# Shaping a minibinder for a metallo-beta-lactamase domain protein

The target is a bacterial metallo-beta-lactamase domain-containing protein, or possibly one domain of it: MPNVSEGIAYQGEETLTVGPFRIQFMKTIHPVPCYAMRFEEINTGKVFVFGADSAYLPAFVPFVKEADLFLADTNLFNGNEGHPAHMTAAEVGSIAEAGEVKGLVLTHLPQKGDLNVLLEQARAAAPSVAVSLAAKHRIITI

The starting design is a 74-residue minibinder: NESDRRLVMRILIDERVENGEEVLIIRLRRARASGLTDEEILERFERAPYVEIRVGSDGRVVRIDPVPDDDDDQ

Folding the sequences together gives this model.
Amino acid sequence: MPNVSEGIAYQGEETLTVGPFRIQFMKTIHPVPCYAMRFEEINTGKVFVFGADSAYLPAFVPFVKEADLFLADTNLFNGNEGHPAHMTAAEVGSIAEAGEVKGLVLTHLPQKGDLNVLLEQARAAAPSVAVSLAAKHRIITI
Amino acid sequence: NESDRRLVMRILIDERVENGEEVLIIRLRRARASGLTDEEILERFERAPYVEIRVGSDGRVVRIDPVPDDDDDQ
Repeated sequence: MPNVSEGIAYQGEETLTVGPFRIQFMKTIHPVPCYAMRFEEINTGKVFVFGADSAYLPAFVPFVKEADLFLADTNLFNGNEGHPAHMTAAEVGSIAEAGEVKGLVLTHLPQKGDLNVLLEQARAAAPSVAVSLAAKHRIITI
Repeated sequence: NESDRRLVMRILIDERVENGEEVLIIRLRRARASGLTDEEILERFERAPYVEIRVGSDGRVVRIDPVPDDDDDQ
């Protein structure tokens, strides 16, 4: 494809515009460099945030502010707060609630335990937000 | 029926392993709301304009230039 170029290693907090999308990055707290991404469609103002792998970080709140959808790494049940690499349902829910996102989708789910408990824990921390578990399907429309 | 013509943002998120390394692929399209099935939407992502972001296991972001936009999703 003639419009495909060499990749750009991005490690800063610069804003990119690619086609009709404005893309912002925020470095997360993870053992390897990892970035959350905020995508805004310029004409409609619709916003999608990909949270990436991260420990809890207060900077998530302004980063997700008023997003239509926040997809969040929710690898841990409540009781594991302050983990150096991942977040609990309560931590993710609190970010989504304080950030006033419209929808929160929990991903990178724990491999053990009852996922309905994880969902209830996130909903308790985000009573104003539509919260769901990530489905196998990866098509999202906003 | 006119609500079906509003602009929407479609996001495809694909996690795969390439050459033994985890890769996250995020593809975005602007589209018109429609009655398309998931299969028809995926076909559009494969052949029609989109923005693609690729993130490797080292956390590096690899960007590609967009394919020209195509609003034929209605």

The site is largely a hydrophobic face of the target's strands, including Val18, Phe21, Met37, Phe39, Phe48, Phe50 and Leu71. The binder's first strand pairs through backbone hydrogen bonds with the target's strand from Arg138 to Ile142, and its other three strands and a helix add side-chain contacts.

All structures and effects on binding here come from computational prediction, not measurement. Each variant is made from, and compared with, the working design, meaning the best one so far.

## 1. I11L

The binder's Ile11 packs against the target's Phe48, Ile140 and Ile142. What happens when it becomes leucine?

Predicted affinity holds steady, and the substitution is not kept. Leu11 trades side-chain contact with Ile140 for the target's Leu69 and preserves the backbone bond to Ile140. An equally large hydrophobic group apparently serves as well.

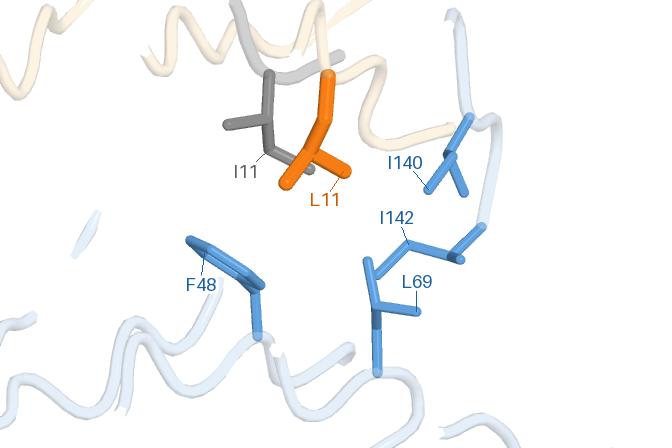
I11L beside the target's Phe48, Leu69, Ile140 and Ile142, with the old side chain gray, the new one orange and target residues blue. The close-ups each come from a single predicted structure, whose polar contacts are dashed; the text follows the consensus of the predictions, so the two can differ.

## 2. R10Y/L28W

The binder's Arg10 rests on the target's Thr141, and its Leu28 on Phe21 and Phe39. How do two aromatic replacements fare?

The pair is expected to hurt. Tyr10 only grazes the target, while Trp28 meets its Gly19, Pro20 and Phe21 but misses Phe39. The binder's Leu7, Met9 and Ile26 each lose a contact. The rings may fit poorly, though neither can be blamed alone.

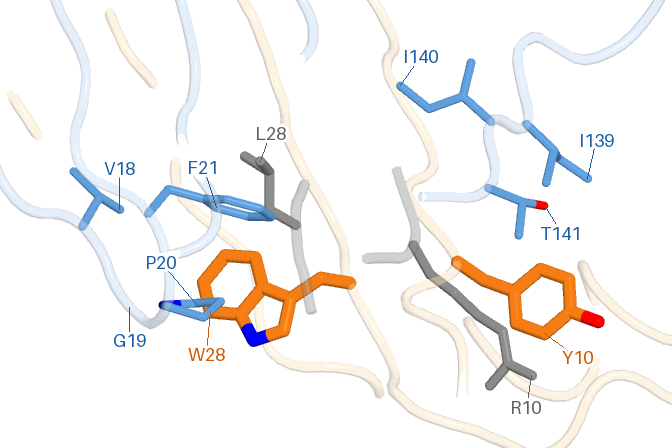
R10Y/L28W with the target's Gly19, Pro20, Phe21 and Ile139 to Thr141.

## 3. I13Q/E15Y

The binder's Ile13 contacts the target's Phe48 and Leu71, whereas Glu15 has no steady partner. What follows from glutamine and tyrosine here?

Computed binding goes down sharply, and the binder cannot be placed reliably. A polar amide among hydrophobic residues is a plausible cause, but the tyrosine could contribute too.

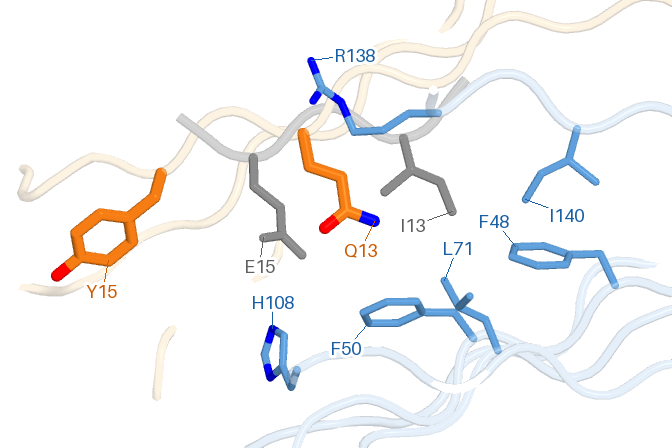
I13Q/E15Y laid onto the earlier design's pose, near the target's Phe48, Phe50, Leu71 and His108.

## 4. S57A

Ser57, in a binder loop, makes no consistent target contact. Does removing its hydroxyl matter?

The predicted effect is neutral, and serine stays. Ala57 also lacks a partner. Elsewhere, the salt bridge from the binder's Arg30 to the target's Glu41 disappears without evident cost.

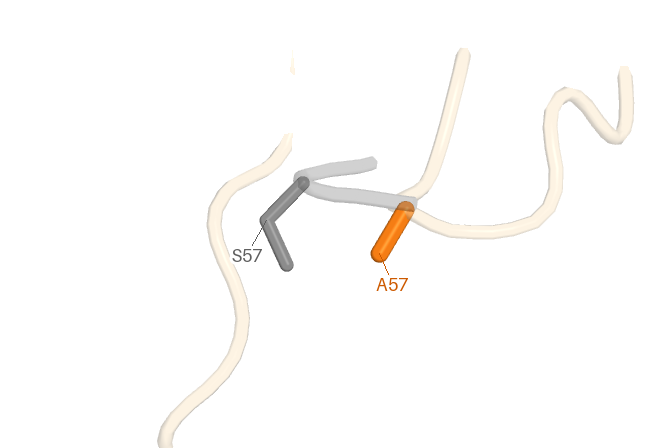
S57A, with no target residue close enough to draw.

## 5. M9S

The binder's Met9 lies against the target's Phe21, Phe48 and Ile142. What does serine do in its place?

Predicted affinity falls steeply, and no dependable pose emerges. Short, polar serine probably cannot cover the hydrophobic patch that methionine reaches.

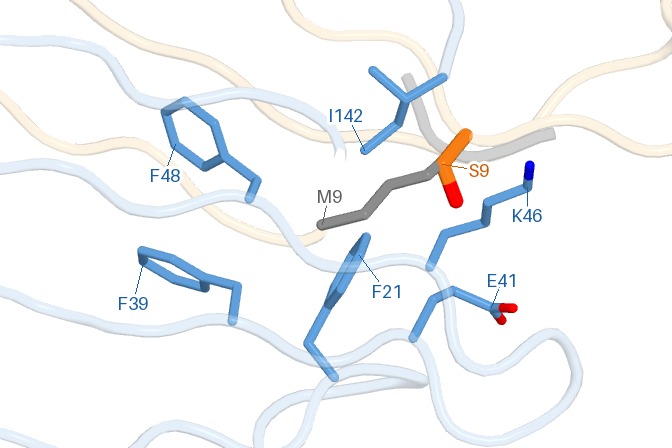
M9S among the target's Phe21, Phe39, Phe48 and Ile142.

## 6. L24F

The binder's Leu24 touches the target's Phe50. How does an aromatic ring compare?

Computed binding is about the same, so leucine remains. Phe24 meets the target's His108 instead, while the binder's Val55 picks up Phe50. The exchange seems to balance out.

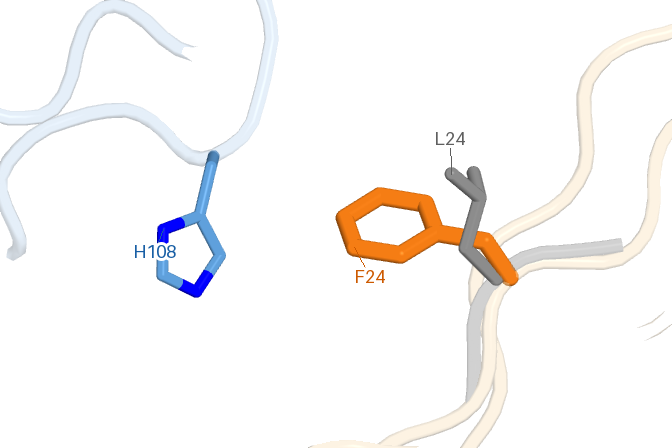
L24F and the target's His108, with the old binder laid onto the new pose.

## 7. V8T/I11M

The binder's Val8 sits on the target's Thr141, and its Ile11 on Phe48, Ile140 and Ile142. What do threonine and methionine bring?

The predicted effect is negative. Both new residues keep the same partners, and only the binder's Arg63 loses a contact, with the target's Val18. That also happens with I11L, so the contacts explain neither the decline nor which substitution causes it.

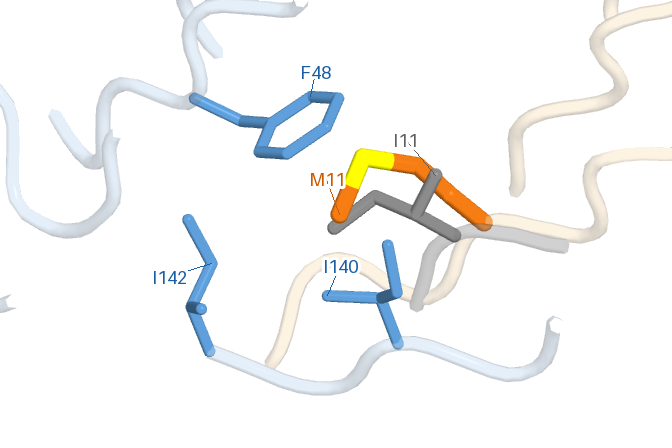
I11M with the target's Phe48, Ile140 and Ile142.

## 8. M9K

The binder's Met9 spans the target's Phe21, Phe48 and Ile142. How does lysine, similarly long and flexible, behave?

It is expected to hurt badly, and the binder's placement becomes uncertain. Together with the serine result, this suggests that position 9 needs hydrophobic character as well as reach.

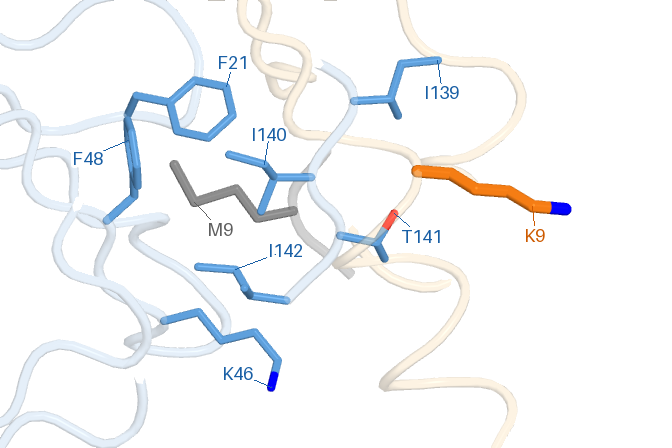
M9K laid onto the earlier design's pose, near the target's Phe21, Lys46, Phe48 and Ile142.

## 9. R63Y

Arg63, on the binder's fourth strand, leans on the target's Val18. What changes with tyrosine?

Predicted affinity rises, and R63Y enters the working design. Tyr63 packs on the target's Gly19 and forms backbone hydrogen bonds with its Ser5. The binder's Arg10 also gains a hydrogen bond to the target's Thr141, and its Val55 reaches Phe50. Tyrosine favors strands and may help this edge settle against the target.

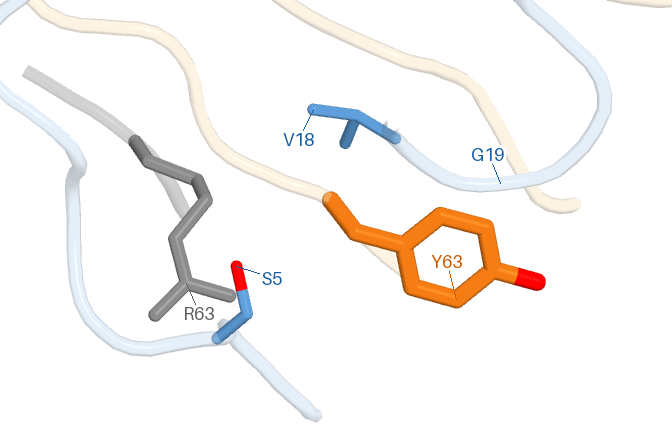
R63Y with the target's Ser5, Val18 and Gly19, the old binder laid onto the new pose.

## 10. E52R

Glu52, on the binder's third strand, has no steady target contact. What does reversing its charge do?

Computed binding goes down. Arg52 finds no partner either, but the binder shifts, losing Tyr63's backbone pairing with the target's Ser5 and Arg10's hydrogen bond to Thr141. The cost appears to be indirect.

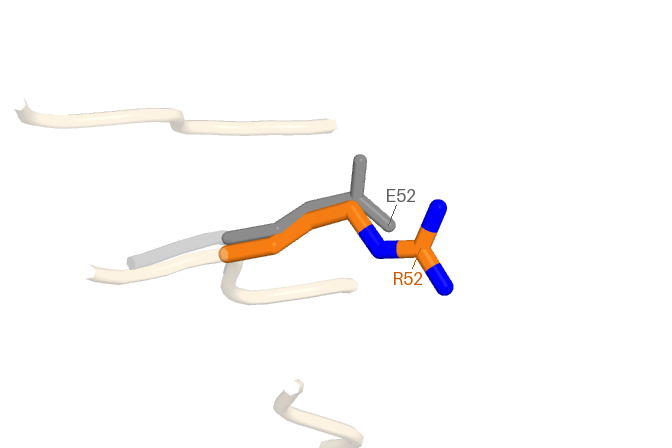
E52R, with no target residue within drawing range.

## 11. P49N

Pro49 lies in a binder loop with no regular hold on the target. How does asparagine fare there?

The substitution is expected to hurt. Asn49 gains no partner, and the binder's Tyr63, Ile64 and Pro68 lose contacts with the target's Ser5, Val4 and Met1, respectively. Proline's rigidity may help position the neighboring strands.

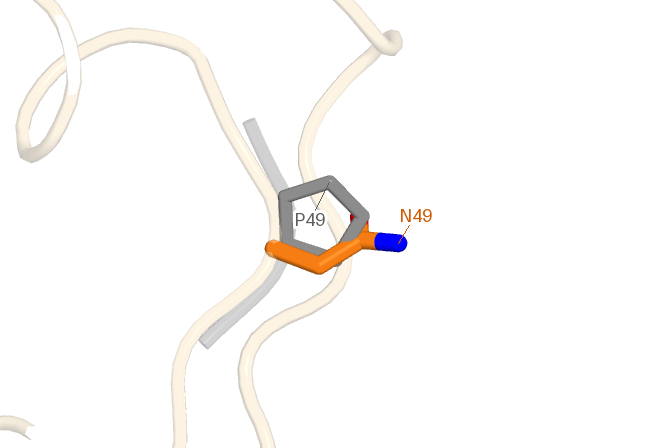
P49N, with no target residue near enough to show.

## 12. E52R/P66V

In the working design, the binder's Glu52 has no partner and its Pro66 only brushes the target's Met1 and Pro2. What happens when both change?

The predicted effect is positive, and both substitutions join R63Y. The binder shifts, setting Val66 against the target's Val18 and Phe21, and Arg52 against Met1. The binder's Ile13 and Asp14 gain hydrogen bonds to the target's His137, although Arg10 lets go of Thr141.

Since E52R alone lowers predicted affinity, valine makes the difference on that background, probably by supplying a strand-friendly hydrophobic contact. Its effect without Arg52 is untested.

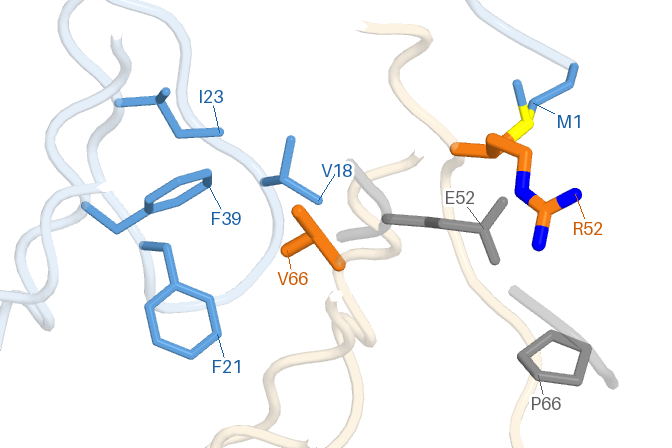
E52R/P66V with the target's Met1, Val18 and Phe21, the old binder laid onto the new pose.

## 13. I64W

The binder's Ile64 now packs on the target's Phe39 and Phe50. What is the effect of tryptophan?

Predicted affinity falls a long way. The pose shifts, and Trp64 lands on the target's Val4 and Leu16. The binder's Glu15 and Arg30 lose hydrogen bonds to the target's Thr107 and Asn43. The ring is probably too bulky for isoleucine's place.

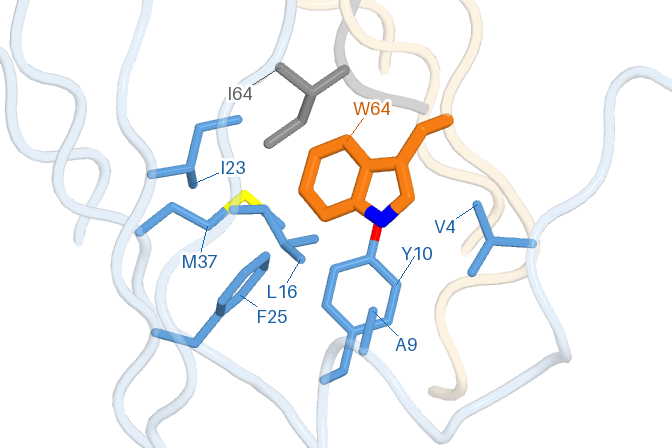
I64W near the target's Val4, Leu16 and Met37, with the old binder laid onto the new pose.

## 14. E15D

The binder's Glu15 hydrogen-bonds to the target's Thr107. Does a shorter acid change anything?

Computed binding is essentially unchanged, and glutamate stays. Asp15 makes the same bond, and the binder's Glu22 gains one to the target's His108. Either carboxylate seems able to reach the threonine.

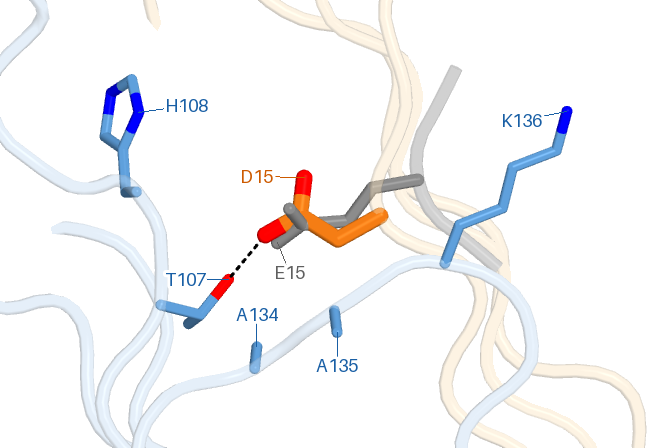
E15D with the target's Thr107, His108 and Lys136.

## 15. R10K/V51A

The binder's Arg10 now just skims the target's Ile140 and Thr141, while its Val51 contacts Val18. What comes of lysine and alanine?

The pair is expected to make little difference and is not adopted. Lys10 remains peripheral, and Ala51 touches the target's Ile8 instead. Neither original side chain appears essential in this pose.

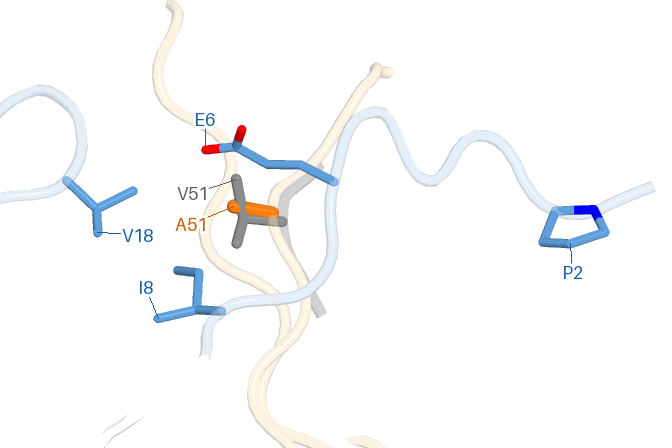
V51A with the target's Ile8 and Val18.

## 16. R52A

The binder's Arg52 lies against the target's Met1. What happens when it is trimmed to alanine?

The predicted effect is strongly negative. Ala52 merely grazes the target's Val4. The binder also loses the hydrogen bonds from Ile13 and Asp14 to the target's His137, and from Ser57 to the target's Asp53. Arginine may steady the whole arrangement, since one local contact hardly explains so much.

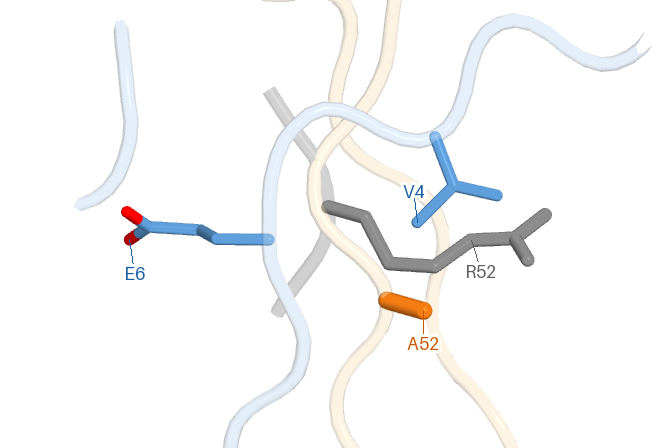
R52A near the target's Val4 and Glu6, with the old binder laid onto the new pose.

## 17. D58Y/R60E

In a binder loop, Asp58 makes a backbone hydrogen bond to the target's Asp53, while Arg60 forms salt bridges with Asp53 and Asp73 and touches His108. How do tyrosine and glutamate compare?

Computed binding goes down. Tyr58 has no steady partner, and Glu60 rests on the target's Val32 with no salt bridges. Repulsion from the two target aspartates is a likely factor, but the substitutions are not tested separately.

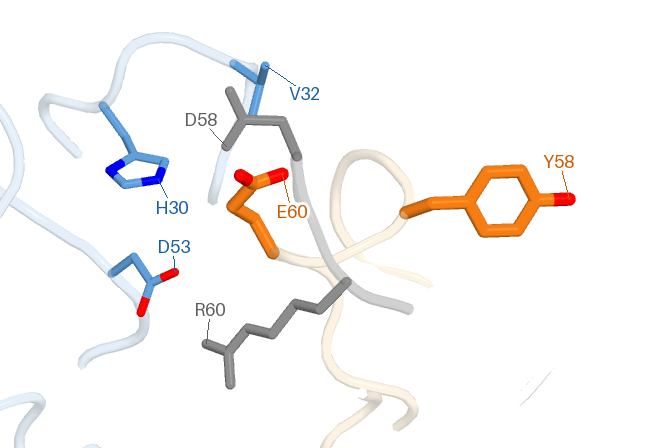
D58Y/R60E near the target's His30, Val32 and Asp53, with the old binder laid onto the new pose.

## 18. I11R

The binder's Ile11 packs on the target's Phe48 and Ile142. What does arginine do here?

Predicted affinity falls drastically, leaving no trustworthy pose. Given that leucine is tolerated, the likely problem is a charged group forced into a hydrophobic contact.

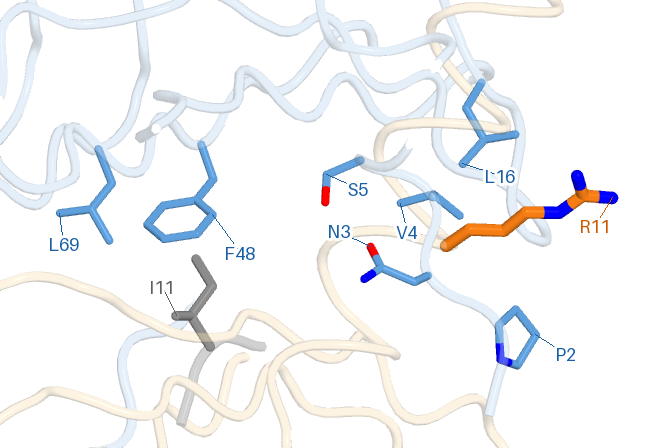
I11R laid onto the earlier design's pose, near the target's Val4, Leu16, Phe48 and Leu69.

## 19. R52Q

The binder's Arg52 contacts the target's Met1. How does glutamine, polar but uncharged, compare?

It is expected to hurt, though less than alanine. Gln52 has no steady partner, and the binder shifts, losing contacts from Glu15, Val55 and Ser57 to the target's Thr107, Met37 and Asp53, respectively. With Val66 present, arginine's length or charge seems to support the pose.

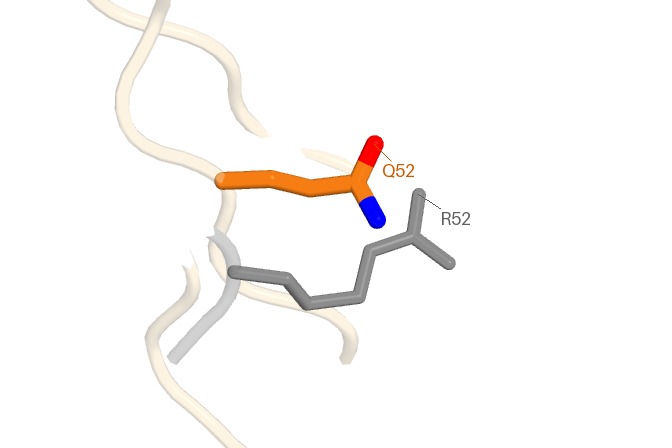
R52Q with the old binder laid onto the new pose and no target residue close enough to draw.

## What the target wants from a binder

The best design carries E52R/R63Y/P66V, with a confidently modelled interface and far higher predicted affinity than the start: NESDRRLVMRILIDERVENGEEVLIIRLRRARASGLTDEEILERFERAPYVRIRVGSDGRVVYIDVVPDDDDDQ

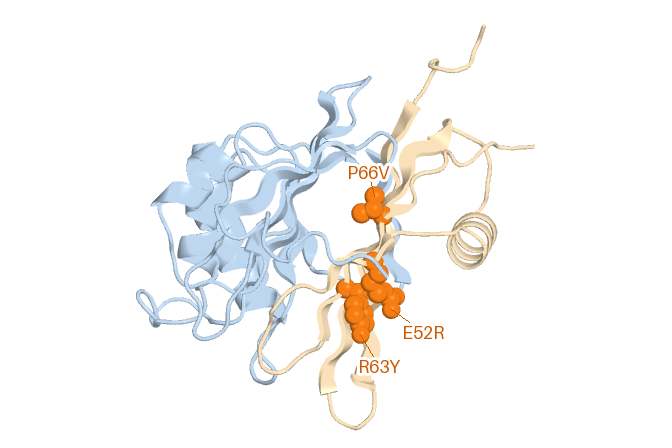
The final complex, with the target pale blue, the binder pale orange and the side chains that differ from the start as orange spheres.

The predictions favor a binder strand paired with the target's His137 to Ile142, carrying hydrophobic side chains: methionine at 9, isoleucine or leucine at 11 and, less certainly, isoleucine at 13. The binder's Leu24, Ile26, Leu28, Ile64 and Val66 cover the target's phenylalanine-rich face, where moderately sized aliphatic groups appear to fit well.

Around this core, the predictions favor tyrosine at binder position 63 and arginine at 52 when valine occupies 66. They also support keeping Pro49, either acid at 15 and, tentatively, Arg60 facing the target's Asp53 and Asp73.

They argue against polar or charged side chains at 9 and 11, tryptophan at 64 and shortening Arg52 in the final pose. Even positions without direct contacts call for care, since changing them can disturb the modelled interface elsewhere.